The site on Archease from Anaerolineaceae poses a mixed chemical problem. Its strands expose aromatic side chains among acidic and basic ones, with more acids on helical segments, so a binder has to cover nonpolar surface while accommodating the charges around it. The starting design is a 94-residue minibinder that meets this site with a β-sheet. All complexes described here are computer models, and every binding outcome is a prediction drawn from them.

Target sequence: MNAKQGFREIDHTADAALRIWGETLPLLFQQAALGLYALAGVRTQAGEVGSQFIHLQGKDAESLLVNFLSELLFILNEDKILCQIDRLEIHENSLTGKLKQEKVLQIQKEIKAVTYHRLKITHNGSYYQTDLVLDV

Starting binder: MTLALFIFPVKDSKGDPLLIAVDIERSKKGITVSLTFEAQRERKTLSFPYKAKDVDEAKELFKELEKLAKEYIKKENLDLEGAALFLDEEIKNR

Backbone model:
Amino acid sequence: MNAKQGFREIDHTADAALRIWGETLPLLFQQAALGLYALAGVRTQAGEVGSQFIHLQGKDAESLLVNFLSELLFILNEDKILCQIDRLEIHENSLTGKLKQEKVLQIQKEIKAVTYHRLKITHNGSYYQTDLVLDV
Amino acid sequence: MTLALFIFPVKDSKGDPLLIAVDIERSKKGITVSLTFEAQRERKTLSFPYKAKDVDEAKELFKELEKLAKEYIKKENLDLEGAALFLDEEIKNR
Repeated sequence: MNAKQGFREIDHTADAALRIWGETLPLLFQQAALGLYALAGVRTQAGEVGSQFIHLQGKDAESLLVNFLSELLFILNEDKILCQIDRLEIHENSLTGKLKQEKVLQIQKEIKAVTYHRLKITHNGSYYQTDLVLDV
Repeated sequence: MTLALFIFPVKDSKGDPLLIAVDIERSKKGITVSLTFEAQRERKTLSFPYKAKDVDEAKELFKELEKLAKEYIKKENLDLEGAALFLDEEIKNR
């Protein structure tokens, strides 16, 4: 099925990689976050344990995506919190959002970093798309 | 579900990031409009929720809370303790 947004793991020789798409830039970012957590094999305790706001800047959409995912990865690894996106808005390379927090019980695979390797967000008239390489 | 969101990112008196947010949230319990101060480094939050009867009232409360947030950013002590003192003063003057 050709969904209007989504992600899937794609082949990579040494690292992990995702292909991510969405009808809007915020939807692409949301799918990227879901893909990050899926790749790490995150299991959470049922129920929201809190919420938080996020505000980030970037030089371009690619930098903003890396900054966003790096922040989520930091929260995952340091606080053992998975962030579900309640609302996300992107204007001129500025991101604001409200995140719902879930307590992490297990992380199956360590993701060391989000990379810029061959990162290019494109739009084909219908949706945004990018490949994303993660250092594992 | 968050229906609207506005964030003022500022630096507190220590130079640490402080987010001042106004949002409208719809849940099974109704519609809530909140003014929230979030100290990012310390991961501490001060939030002032207001129940709205419907979306139109929520939009009006949202605008009023946004104005209050903008008044707060003019204060010298931009931290959670300062936010608490500011709102106590605003309540006494209403």

Each variant edits the binder and is compared with the baseline, the best design up to that point.

## Variant 1

D23Q and E25N neutralize two acids on strand 2. Both form salt bridges with the target's K98, and E25 also lies near the like-charged target D86. The pair is predicted to be severely damaging. The binder cannot be placed reliably, probably because amides are poor substitutes for carboxylates beside a lysine.

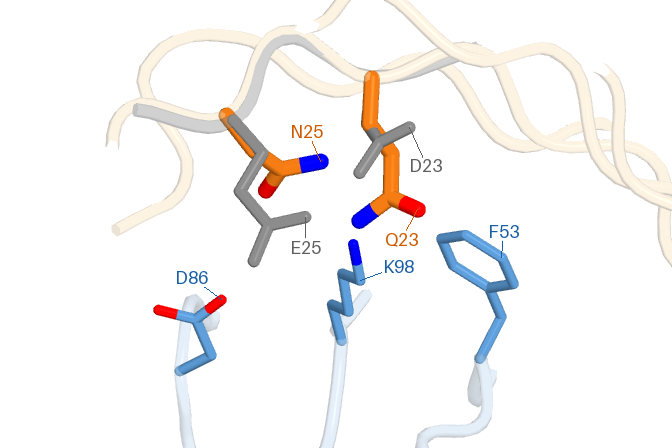
D23Q and E25N overlaid on the earlier pose near target F53, D86 and K98, with old side chains gray, new ones orange and target residues blue. In every panel, a dashed line is a polar contact in that particular model; only those that persist from model to model count as bonds in the text.

## Variant 2

T2I and L19F introduce larger nonpolar side chains. On strand 1, T2 hydrogen-bonds to target D86 and R87 and leans on R87; on strand 2, L19 rests against target F53 and H55. The modelled interaction gets much weaker, and no dependable pose emerges. Either the lost hydroxyl or crowding by the new ring could be responsible.

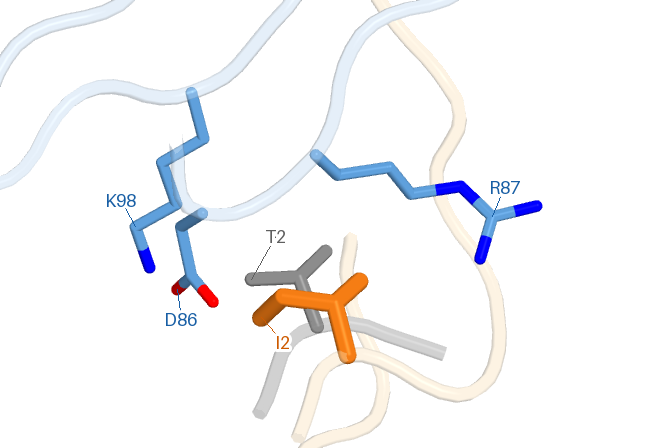
T2I with target D86, R87 and K98.

## Variant 3

A4D and I7H make strand 1 more polar. A4 only grazes target R87, while I7 lies against target F53, H55 and T96. These edits are predicted to be highly damaging, leaving the binder's placement uncertain. Histidine may suit the aromatic patch less well than isoleucine, though the added acid could also contribute.

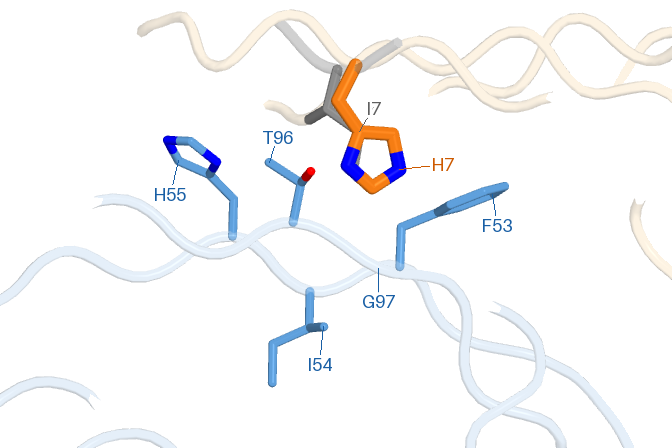
I7H with target F53, I54, H55, T96 and G97.

## Variant 4

A21H replaces a strand 2 methyl group that touches the target's F53. The modelled interaction weakens sharply, with no trustworthy arrangement of the chains. An imidazole ring may be too large or too polar for this spot.

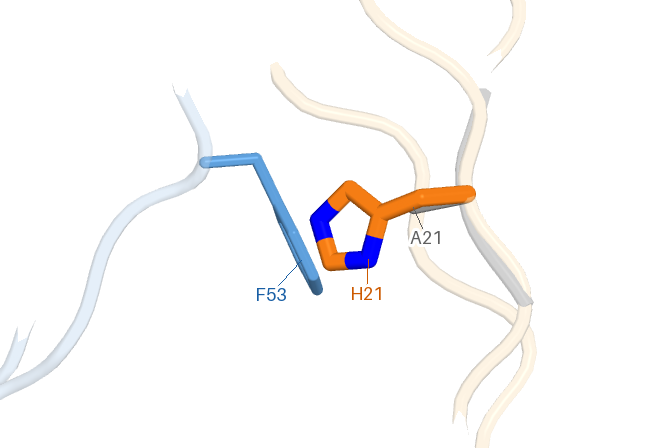
A21H overlaid on the earlier pose, beside target F53.

## Variant 5

T2S trims the threonine that bonds to target D86 and R87, and A4I enlarges the alanine at the fringe of R87. The combination is predicted to be damaging. S2 keeps the backbone bonds and the R87 contact but loses the side-chain hydrogen bond to D86, while I4 gains nothing. Threonine's branch may help orient its hydroxyl, although the edits are not tested separately.

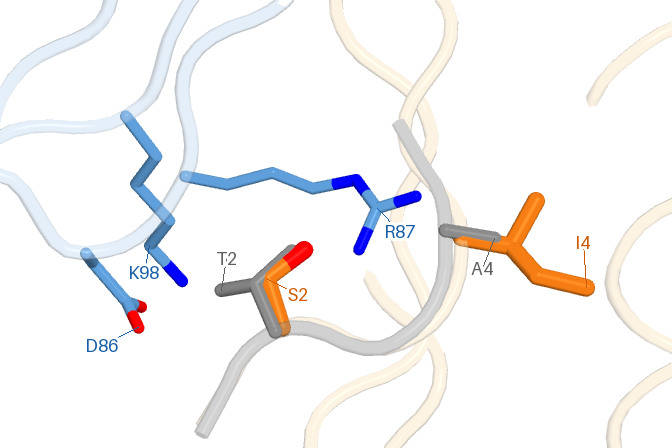
T2S and A4I with target D86, R87 and K98.

## Variant 6

A21L puts a larger, purely nonpolar side chain in place of the alanine touching target F53. The modelled interaction becomes far weaker, and the pose is unresolved. Since both histidine and leucine fare badly here, lack of room is the likelier explanation.

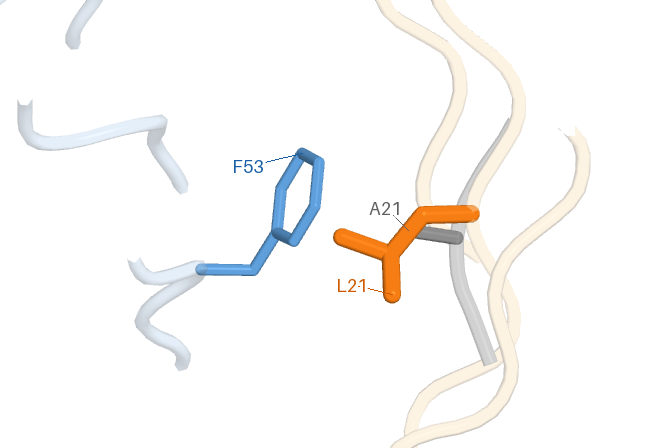
A21L beside target F53.

## Variant 7

T2V, L3M and I7Y all alter strand 1. T2 bonds to target D86 and R87, L3 makes a backbone hydrogen bond to R87, and I7 covers target F53, H55 and T96. Heavy damage is predicted, and the complex has no reliable geometry. Valine lacks threonine's hydroxyl and tyrosine needs more space than isoleucine, so there are several plausible causes.

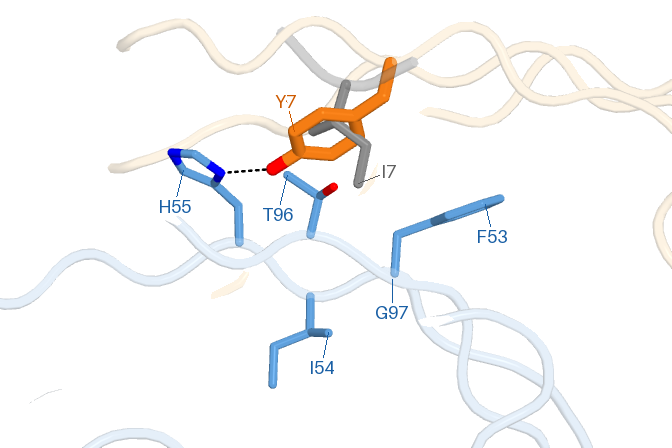
I7Y with target F53, I54, H55, T96 and G97.

## Variant 8

D23A removes the acid that pairs with target K98, leaving binder E25 in place. The modelled interaction gets weaker. A23 makes no lasting contact with the target, which suggests that this salt bridge contributes even with another acid nearby.

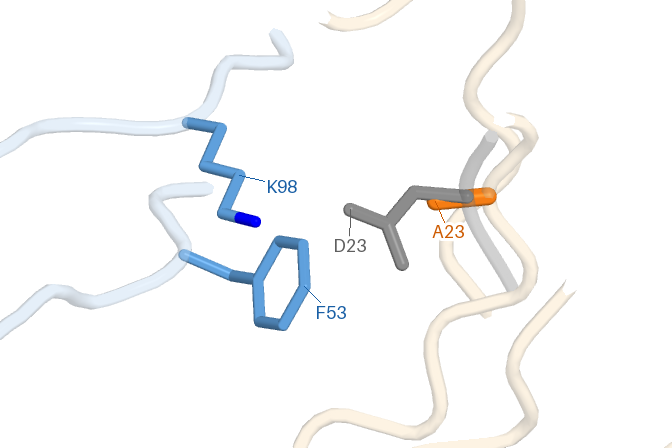
D23A with target F53 and K98.

## Variant 9

E38L changes a strand 3 glutamate that lies along target Q52 and F53 and hydrogen-bonds to the F53 backbone. This single edit is predicted to be very damaging, and no convincing pose remains. Leucine offers nonpolar surface but cannot accept a hydrogen bond, which likely matters at an exposed strand edge.

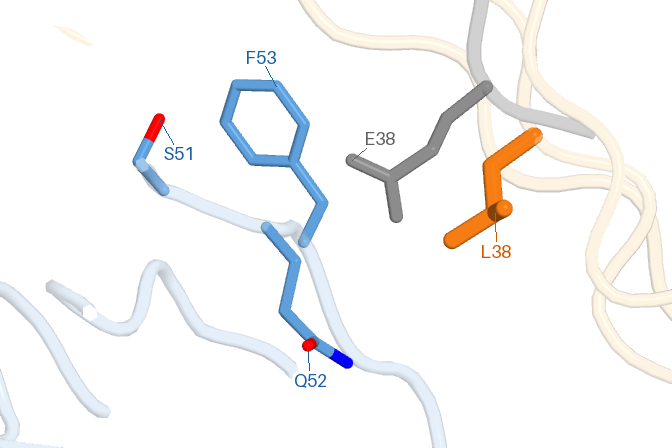
E38L with target S51, Q52 and F53.

## Variant 10

Q40R, E81D and G82R change binder loops. Q40 brushes target F53, while E81 and G82 have no consistent partners on the target. Together they are predicted to be advantageous, and all three enter the baseline. R40 only skims target Q52, and D81 and R82 make no persistent contacts in this model. Added positive charge might complement the target's acids, but the contacts do not explain the gain.

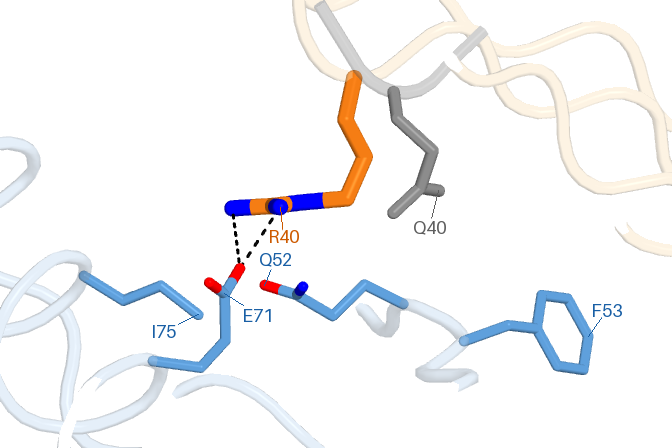
Q40R with target Q52, F53, E71 and I75.

## Variant 11

F6I, E38Y and S47D span strands 1, 3 and 4. Of the old residues, only E38 engages the target, at Q52 and F53. The modelled interaction is greatly weakened. None of the new side chains holds a target contact, although binder L19 picks up target H55. Losing the glutamate's hydrogen bond is a likely factor, as with E38L.

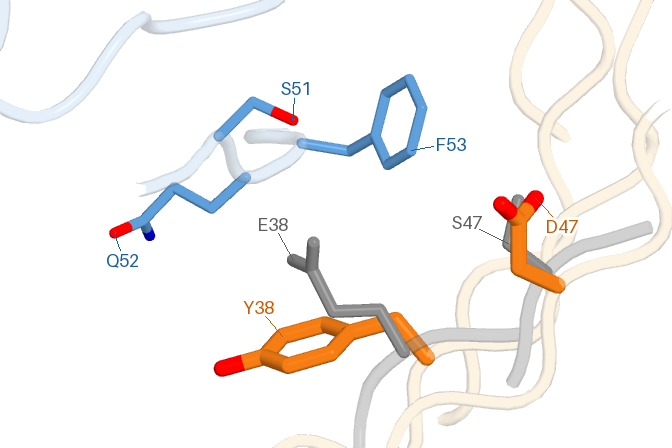
E38Y and S47D with target S51, Q52 and F53.

## Variant 12

E38D shortens the acid bonded to the backbone of target F53, and R40E reverses the charge of a loop residue skimming target Q52. The change is predicted to be strongly damaging. D38 now scarcely reaches F53, E40 sits near the target's E71, and binder E25 approaches target E48. Despite binder L19 gaining contact with target H55, shorter reach and repulsion between acids probably dominate.

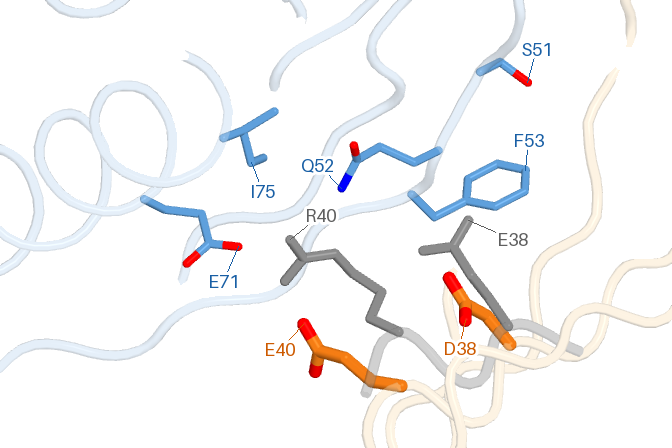
E38D and R40E with target S51, Q52, F53, E71 and I75.

## Variant 13

M1Y, T2M and L3K rewrite the start of strand 1. M1 lightly touches target D86, T2 bonds to D86 and R87, and L3 bonds to R87 through its backbone. The modelled interaction gets far weaker. All three new residues are disengaged, and binder E25 no longer lies near target D86. This end of the strand appears to have lost its anchoring, though no single edit can be blamed.

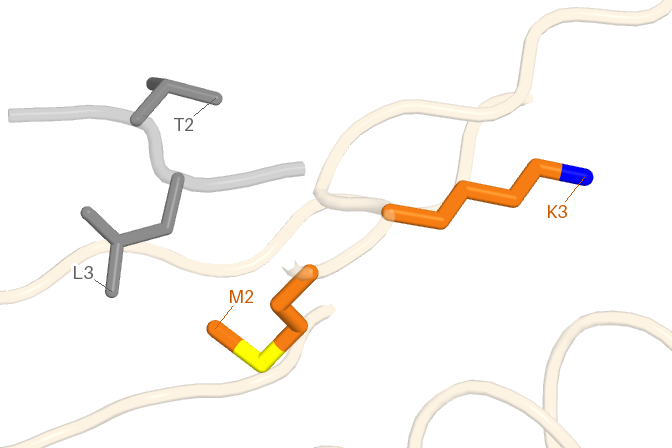
T2M and L3K, with the old binder overlaid on the new pose and no target residue close enough to draw.

## Variant 14

K44L on strand 4 and D79K in a binder loop replace residues that have no regular contact with the target. The modelled interaction gets stronger, and both edits are carried forward. Neither new residue engages the target, but strand 1 changes partners. Binder T2 gains a hydrogen bond to target K98, and binder L5 meets target R87 and K98. Meanwhile T2 gives up its backbone bond to D86 and its packing against R87, and binder L3 loses its backbone bond to R87. The benefit seems indirect, perhaps from a shift in how the sheet sits.

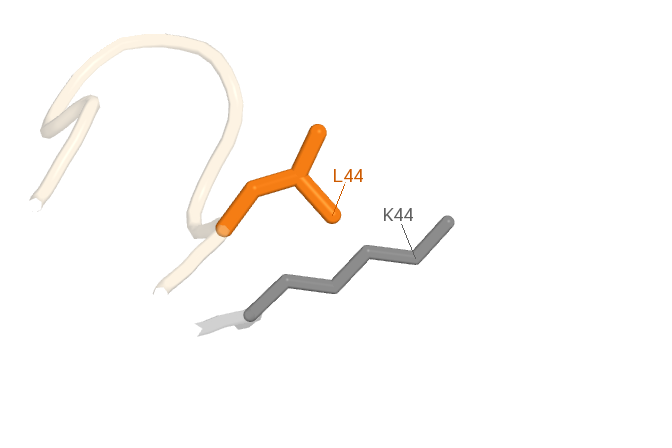
K44L, with no target residue close enough to draw.

## Variant 15

T2Y replaces the threonine now bonded to target D86, R87 and K98. E25Q neutralizes an acid that pairs with target K98 and K100 and lies near target E48. Severe damage is predicted. Y2 lies against K98 and bonds to it but loses D86 and R87, and Q25 disengages. Binder L5 also loses target F53 and R87, and binder L19 loses target I54. Tyrosine's bulk and the missing salt bridges may both unsettle the sheet.

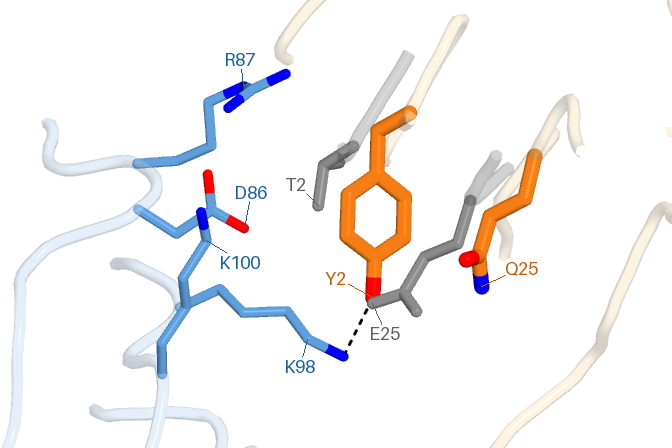
T2Y and E25Q with target D86, R87, K98 and K100.

## Variant 16

I24T changes a strand 2 residue that has no stable target contact, between binder D23 and E25. It is predicted to be advantageous and joins the baseline. T24 stays clear of the target too, but binder T2 regains its packing against target R87, and D23 settles against target K98. A smaller side chain on the sheet's opposite face may let these residues sit more closely.

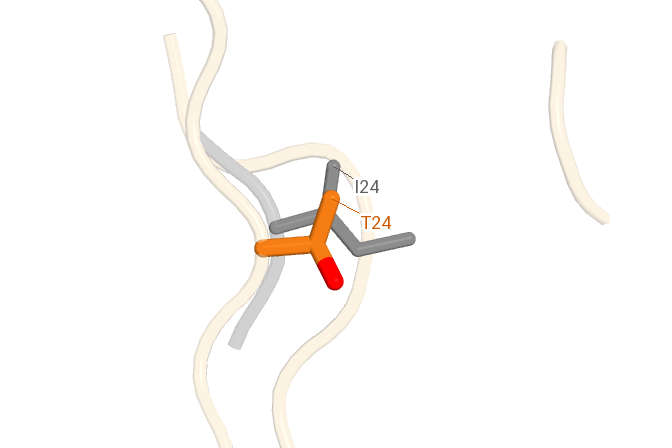
I24T, with no target residue close enough to draw.

## Variant 17

E38Y replaces the glutamate at target Q52 and F53, and R43Q removes the strand 4 arginine that forms a salt bridge with the target's D79. The modelled interaction weakens. Y38 makes only glancing contact with Q52 and F53, and Q43 has no partner. The loss of either polar anchor could account for this.

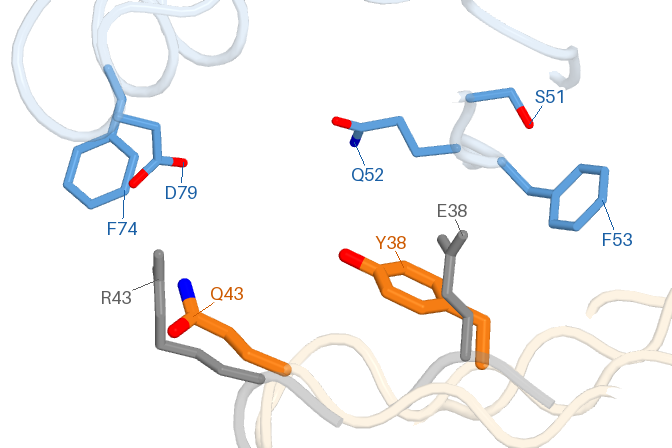
E38Y and R43Q with target S51, Q52, F53, F74 and D79.

## The final design

The best design overall is variant 16, carrying I24T, Q40R, K44L, D79K, E81D and G82R. Its predicted interaction is much stronger than the starting design's, and its interface is modelled with confidence.

Final binder: MTLALFIFPVKDSKGDPLLIAVDTERSKKGITVSLTFEARRERLTLSFPYKAKDVDEAKELFKELEKLAKEYIKKENLKLDRAALFLDEEIKNR

In this model, binder R40 forms a salt bridge with target E71, D81 hydrogen-bonds to target H55 and Q57, and R82 pairs with target E89 while resting on H91. These contacts are not evident when the edits first appear, so their individual value is uncertain.

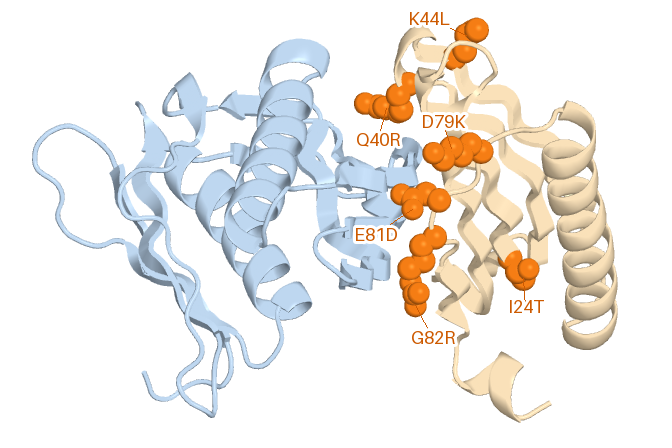
The final complex, with the target pale blue, the binder pale orange and side chains that differ from the start as orange spheres.

## What this target wants

The predictions favor a close-fitting, mostly aliphatic surface over the target's F53 and H55, supplied by binder L5, I7, P9, L19, A21 and T36. Binder position 21 should stay small, since histidine and leucine each prove very damaging in the models.

Around that patch, they favor threonine at binder position 2 for target D86 and R87, acids at 23 and 25 for target K98, and glutamate at 38 to reach the F53 backbone. Arginines at 40, 43 and 82 complement target E71, D79 and E89, though none is tested alone.

The predictions argue against neutralizing these charges, crowding F53 or placing an acid near target E71. Every predicted gain comes from editing residues that had little or no target contact, so the loops and the sheet's back face look the most promising places to vary.